Q: The target is a bacterial carrier domain-containing protein: MLTQDAIHGIILQALNNINDERGPDEQLVVGLDTRLFGADAVLDSLSLVSVIVDVEAAVSDASGREISLTDDRAMSQPVSPFTDVNALTAYIQQLLSE

The starting nanobody, numbered sequentially like the target: QVQLVESGGGLAQAGGSLRLSCAASGRTISTFTMAWFRQPPGKEREFVAAGSRSGGSTYYADSVKGRFTISRDNAKNTVYLQMNSLKPEDTAVYYCAANYLPYLREEGFADYWGQGTQVTVSS

Co-folded model of the target and the binder:
Amino acid sequence: MLTQDAIHGIILQALNNINDERGPDEQLVVGLDTRLFGADAVLDSLSLVSVIVDVEAAVSDASGREISLTDDRAMSQPVSPFTDVNALTAYIQQLLSE
Amino acid sequence: QVQLVESGGGLAQAGGSLRLSCAASGRTISTFTMAWFRQPPGKEREFVAAGSRSGGSTYYADSVKGRFTISRDNAKNTVYLQMNSLKPEDTAVYYCAANYLPYLREEGFADYWGQGTQVTVSS
């Protein structure tokens, strides 16, 4: 089973890959408290979907399990899985434990 | 440019019904999670209902569950809110919202907003 640190690394790498597509004045500050989406976030939801797809693929490869971060189960979560890196990590751990 | 336009608001009596419409343009609603929010007088905007991109999953605030139904018609590119058993506390400006995520239950998660339509429920 993937560790929390491994999942953090996967997410942070996917966020850093977005920076490869951005100019020097548009670089995201990437960390565990990075707001992925919401009022203070720097990503729109379409950009976040691209990150999520990359994370989904990397987690599936590393864990040997097929998980989906984009299916409808996200709608019923008690808290948003997409607020920040910690929230997304917790959601990934939940899906892997099932 | 994605635009959302609400209609169907108005005056209703307690126990009555209204149907709100949200017509989308610029992109098909099949790409969006669509949601309704409302702002009661003097209060912050609050979540009402959401429907998944596929249309297969819905979620409702507890205060409207069983009375309100969100639905969509992809051919008309329109989302609806059927409001039954209306109460005075349902009085608010109702807003349509959309994003590309499989989650839209908090207003900070909306990419697109309509202008709002007033619903007033008298006792």

All structures and binding effects here are computed, not measured, and may be mistaken.

Binder Y100, in CDR3, rests against target S45 and L46, and its backbone hydrogen-bonds to S45. Up, down, or flat: binding after Y100I?

A: Flat, as predicted, so the start remains the working design. Isoleucine loses the hydrogen bond but keeps both neighbours and reaches target V49. An aliphatic side chain apparently suffices here.

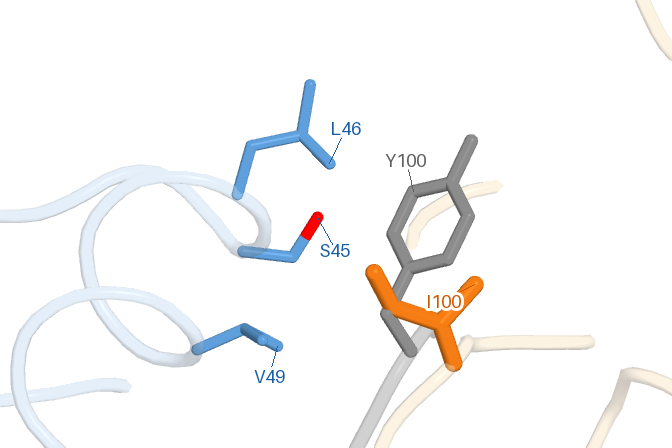
Y100I beside target S45, L46 and V49, with the old side chain gray, the new one orange and target residues blue. Throughout, dashed lines are the polar contacts of just the one model drawn; the text counts only contacts that most of the models share.

Q: Binder G51 grazes target M75, and G108 grazes target G38 and A39. How do G51N and G108N together affect recognition?

A: Predicted recognition looks essentially the same, and neither is kept. N51 stays peripheral, while N108 sits closer against G38 and A39 without evident benefit.

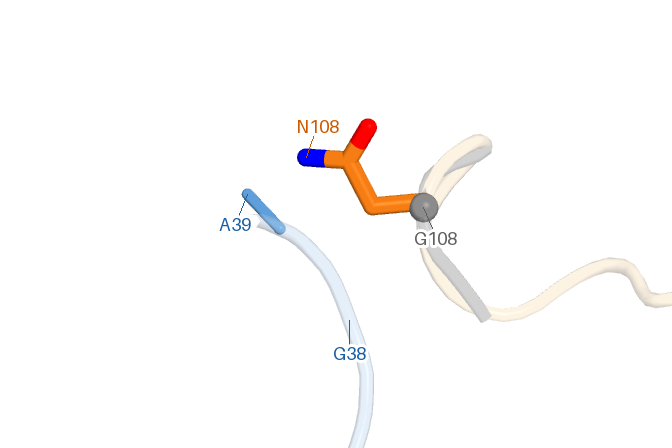
G108N beside target G38 and A39.

Q: Binder F109 lies against target F37, G38 and S80. If I introduce F109E, does binding go down?

A: No, predicted binding rises sharply, and this mutant becomes the working design. Glutamate retains only F37, but binder L101 gains target V49, and binder Y103 gains F37 and a hydrogen bond to the target's Q77 backbone. Removing the ring may let CDR3 settle better.

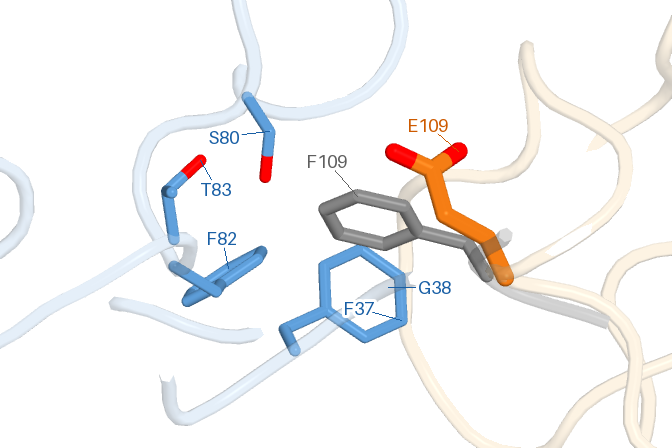
F109E near target F37, G38 and S80.

Q: Binder S54 hydrogen-bonds to target D72, and E109 touches target F37. Is S54N with E109I likely to strengthen binding?

A: No, it probably weakens it greatly. N54 finds no stable partner. I109 still touches F37, but the contacts that binder L101 and Y103 just gained disappear. Either mutation could be responsible.

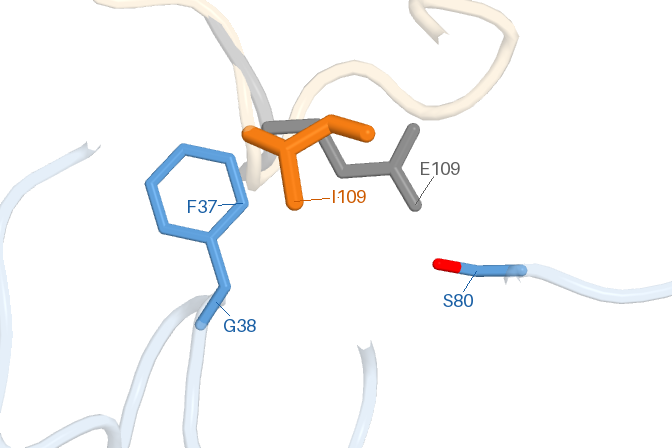
E109I near target F37, G38 and S80.

Q: Binder S52, in CDR2, also hydrogen-bonds to target D72. True or false: S52Y would cost some binding.

A: False; predicted binding is retained, though the mutation isn't kept. Tyrosine lies against target D71, D72 and M75 and hydrogen-bonds to the T70 backbone. That may offset the loss of the D72 bonds from binder positions 52 and 54.

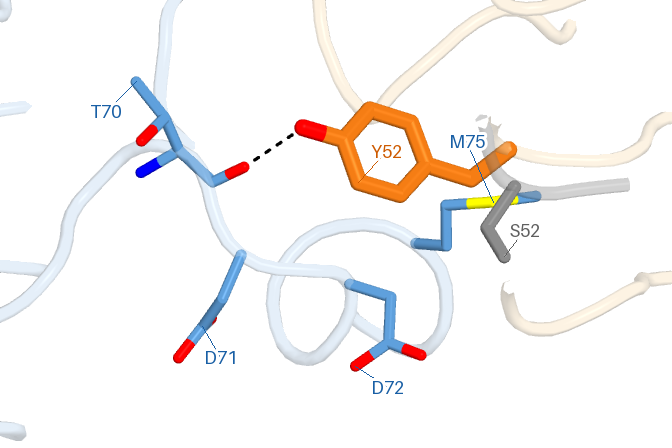
S52Y among target T70, D71, D72 and M75.

Q: Binder Y103 nestles among target F37, M75, Q77 and V79 through F82, hydrogen-bonding to the Q77 and S80 backbones. How would you describe the impact of Y103S?

A: Strongly negative, most likely. Serine touches only F82. It seems too short to fill the hollow or reach those backbone groups.

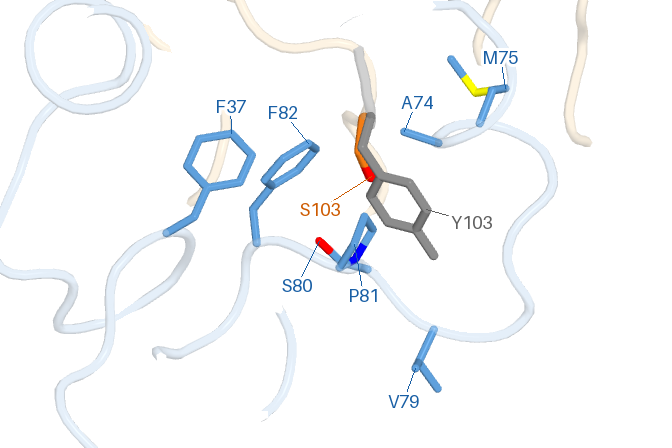
Y103S near target F37, M75, S80 and F82.

Q: Take that same tyrosine, along with binder E109, which touches target F37. Up, down, or flat after Y103N and E109H?

A: Far down, by prediction. No reliable binding arrangement emerges, so there are no contacts to interpret. Losing the tyrosine is a plausible cause, but histidine may contribute.

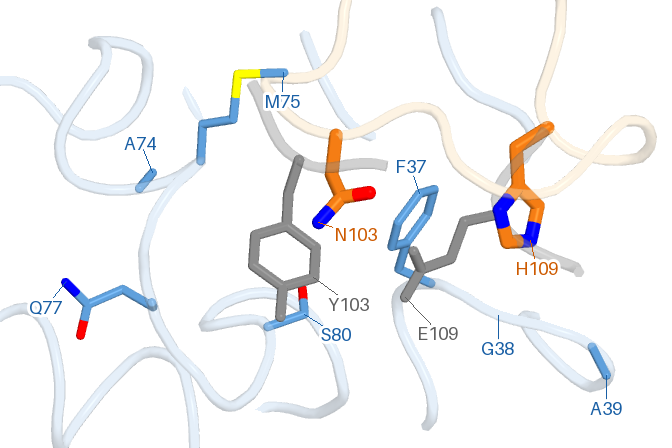
Y103N and E109H with target F37, G38, M75 and S80.

Q: Binder N99 only brushes target F37. Could you help me understand how N99W affects recognition?

A: Predicted recognition suffers badly, and again the binder's placement is uncertain. Tryptophan may be too bulky for the base of CDR3.

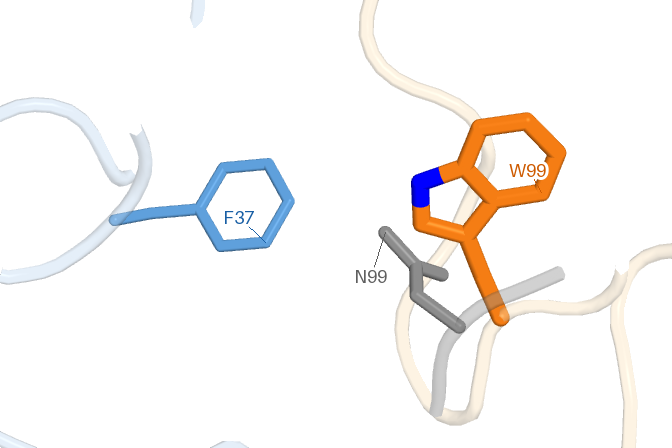
N99W with target F37.

Q: Binder P102 presses on target T70, A74 and F82 and shares a backbone hydrogen bond with M75. Binder G108 skims target G38 and A39. So with P102A and G108F, does binding go down?

A: Yes, it is predicted to drop steeply. Alanine keeps T70 and the hydrogen bond but loses A74 and F82, while F108 covers G38 and A39. Proline's ring may both fill space and shape the loop, though the mutations' effects can't be separated.

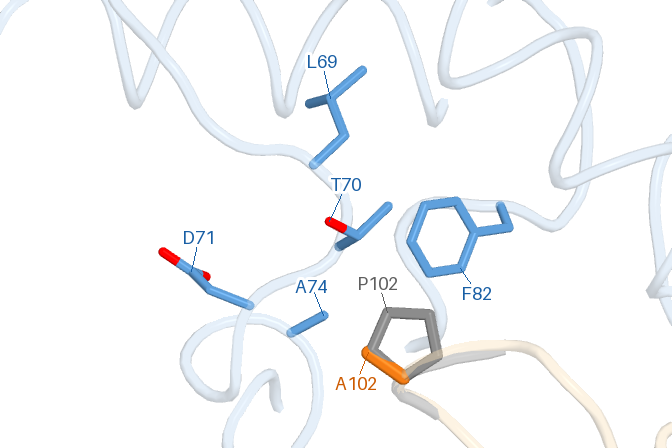
P102A near target T70, A74 and F82.

Q: Binder T33, in CDR1, scarcely reaches target M75. Is T33K likely to strengthen binding?

A: No, it probably weakens it greatly. Lysine makes fuller contact with M75, which alone doesn't explain the loss. Burying a charge beside that greasy side chain may be costly.

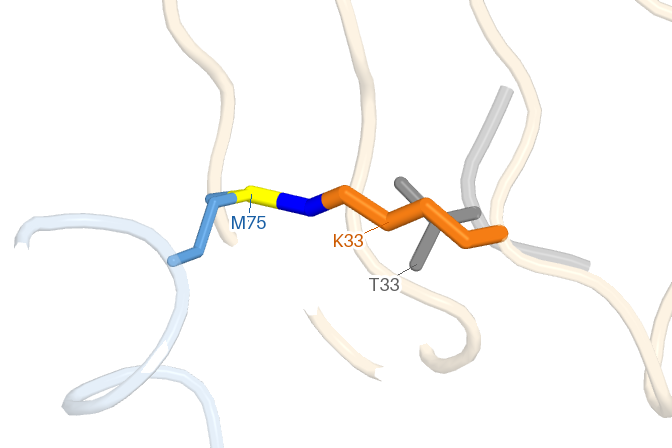
T33K beside target M75.

Q: Binder Y100 now touches only target L46, while P102 meets target T70, A74, M75 and F82. True or false: Y100L with P102V would cost binding.

A: True, predicted binding falls. Leucine keeps L46. Valine keeps T70 and F82 but loses A74 and the backbone bond to M75, making it the likelier, though unproven, cause.

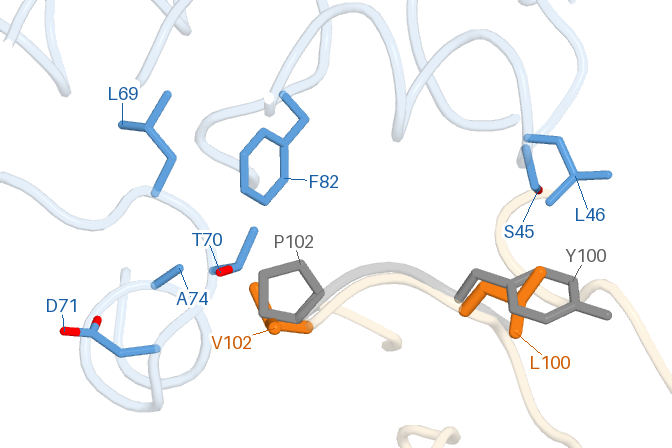
P102V and Y100L near target L46, T70, A74 and F82.

Q: Binder Y103 fills the hollow between target F37, M75 and F82, and G108 skims target G38 and A39. How would you describe the impact of Y103V with G108T?

A: Very negative, most likely. Valine reaches only target A74 and F82, and binder P102 loses its bond to M75. Threonine adds a hydrogen bond to the A39 backbone, but the pair apparently gives up much more.

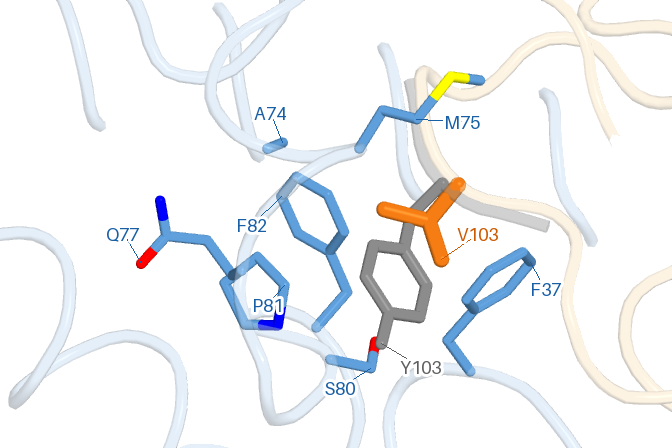
Y103V near target F37, A74, M75 and F82.

Q: From the same tyrosine and glycine contacts, up, down, or flat after Y103L and G108Y?

A: Far down, in the prediction. Leucine touches target A74, S80, P81 and F82, and Y108 lies on G38 and A39. Leucine cannot supply tyrosine's hydroxyl, and binder P102's bond is lost again, suggesting that hydrophobicity alone is insufficient at 103.

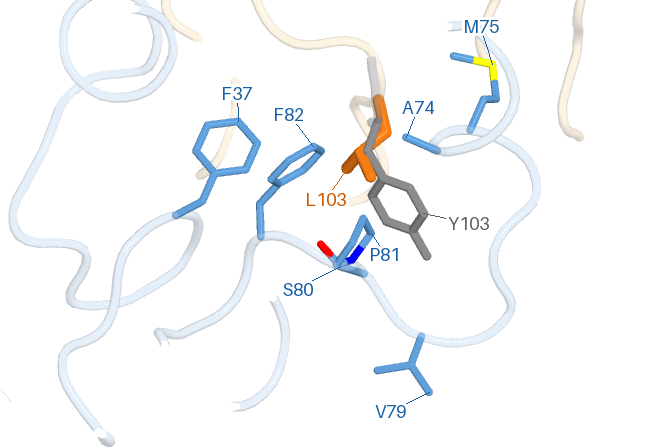
Y103L near target A74, S80, P81 and F82.

Q: I wonder how Y103V with G108K, replacing those same two residues, affects recognition.

A: Predicted recognition suffers heavily. Valine again holds only target A74 and F82, while lysine rests on G38 and A39. A similar loss with either threonine or lysine at 108 points toward the shared valine.

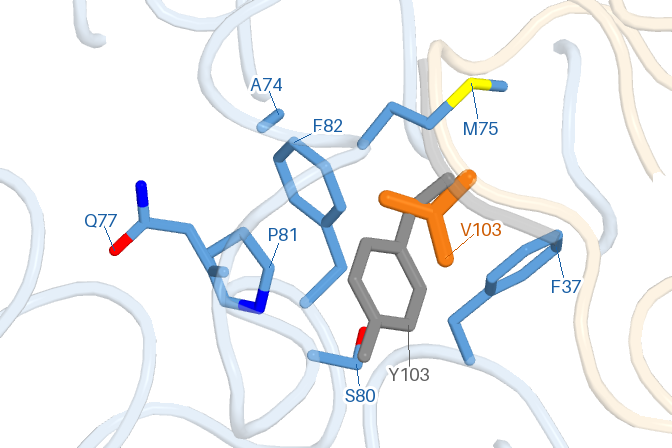
Y103V near target A74, S80 and F82.

Q: In CDR2, binder A50 touches target M75, and S57 hydrogen-bonds to target D72. If I introduce A50E and S57D, does binding go down?

A: Yes, it is expected to drop. Both new residues touch M75, and D57 sits close to the like-charged D72. Repulsion there, or burial of E50's charge, could explain it.

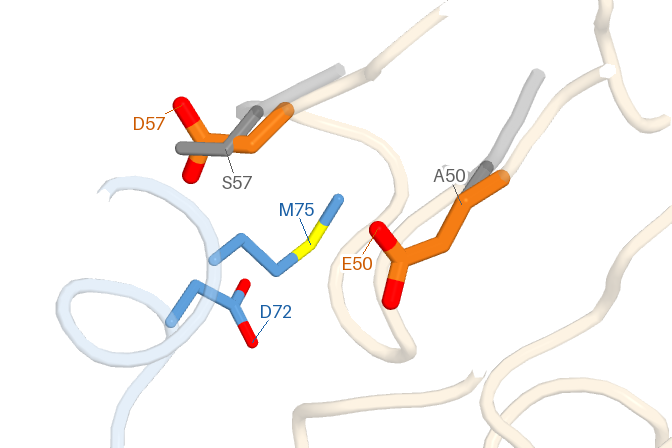
S57D and A50E near target D72 and M75.

Q: Binder Y100 touches target L46, and L101 lies against target F37, L48 and V49. Is Y100L with L101M likely to strengthen binding?

A: Yes, likely, and this becomes the working design, with E109 retained. Leucine keeps L46, while methionine keeps F37 and L48 and trades V49 for F82. Binder T33 and S52 also close against target M75, and Y103 against A74. Flexible methionine may fit this hydrophobic patch better, but the gain belongs to the pair.

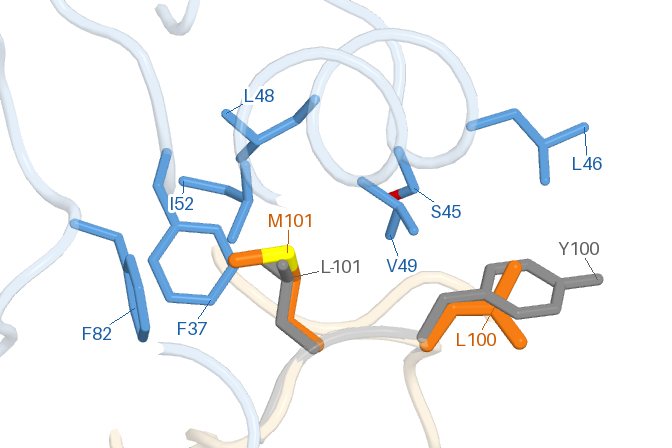
L101M and Y100L near target F37, L46, L48 and F82.

Q: Binder Y59 grazes target M75, and P102 still meets target T70, A74, M75 and F82. True or false: Y59K with P102I would cost binding.

A: True, much predicted binding is lost. Lysine stays peripheral. Isoleucine touches T70, D71 and F82 but, like valine, loses A74 and the M75 bond. Branched side chains may distort this turn, although lysine's share is unknown.

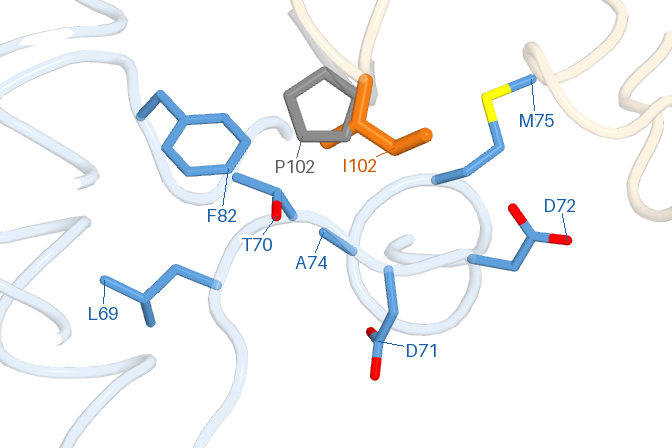
P102I near target T70, D71, A74 and F82.

Q: Binder N99 brushes target F37, and G108 skims target G38 and A39. How would you describe the impact of N99D with G108N?

A: Negative, most likely. Aspartate hydrogen-bonds to target S45, and asparagine settles on G38 and A39, but binder A50 and R105 slip off target M75. G108N appeared in a neutral pair earlier, so suspicion leans toward the added charge.

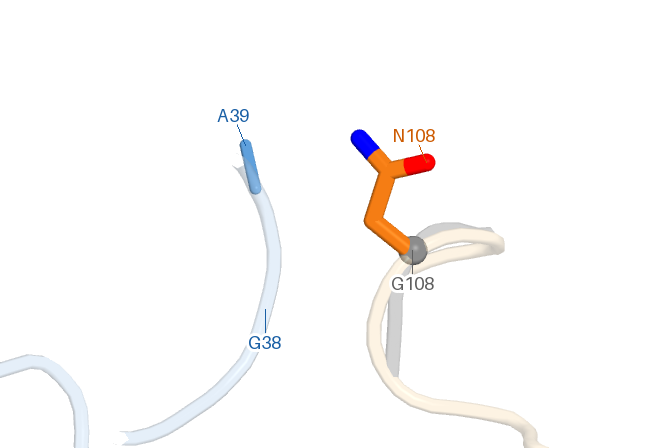
G108N against target G38 and A39.

Q: Which design comes out best overall?

A: The one carrying Y100L, L101M and F109E, predicted to bind far better than the start: QVQLVESGGGLAQAGGSLRLSCAASGRTISTFTMAWFRQPPGKEREFVAAGSRSGGSTYYADSVKGRFTISRDNAKNTVYLQMNSLKPEDTAVYYCAANLMPYLREEGEADYWGQGTQVTVSS

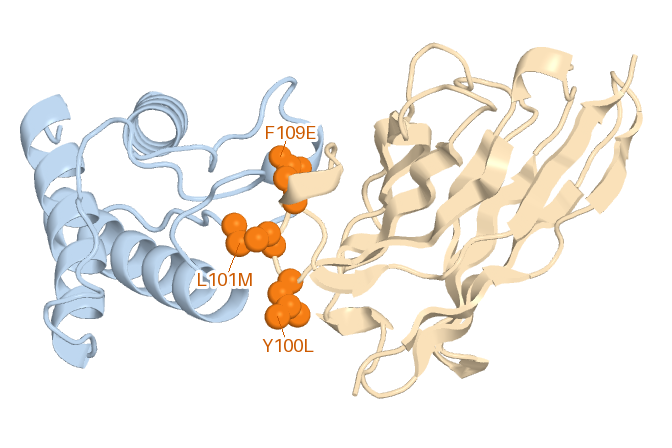
The final complex, with the target pale blue, the binder pale orange and side chains that differ from the start as orange spheres.

Q: What does this target want from a binder?

A: The predictions favor an interface carried by CDR3. Tyrosine at 103 fills the hollow around target F37, M75 and F82 while hydrogen-bonding to backbone. Proline at 102 fits against target T70, A74 and F82. Leucine at 100 with methionine at 101 suits the hydrophobic surface of target L46, L48 and F37, and glutamate at 109 is preferred to phenylalanine.

Around that core, binder R53 and R105 hydrogen-bond to target backbone, D111 to target S45, and serines 52 and 54 to target D72, though tyrosine is tolerated at 52.

The predictions discourage replacing Y103 or P102, putting tryptophan at 99 or lysine at 33, and adding acidic residues at 50 and 57 together. No mutant that enlarges G108 improves predicted binding, so extra contact alone is a poor guide.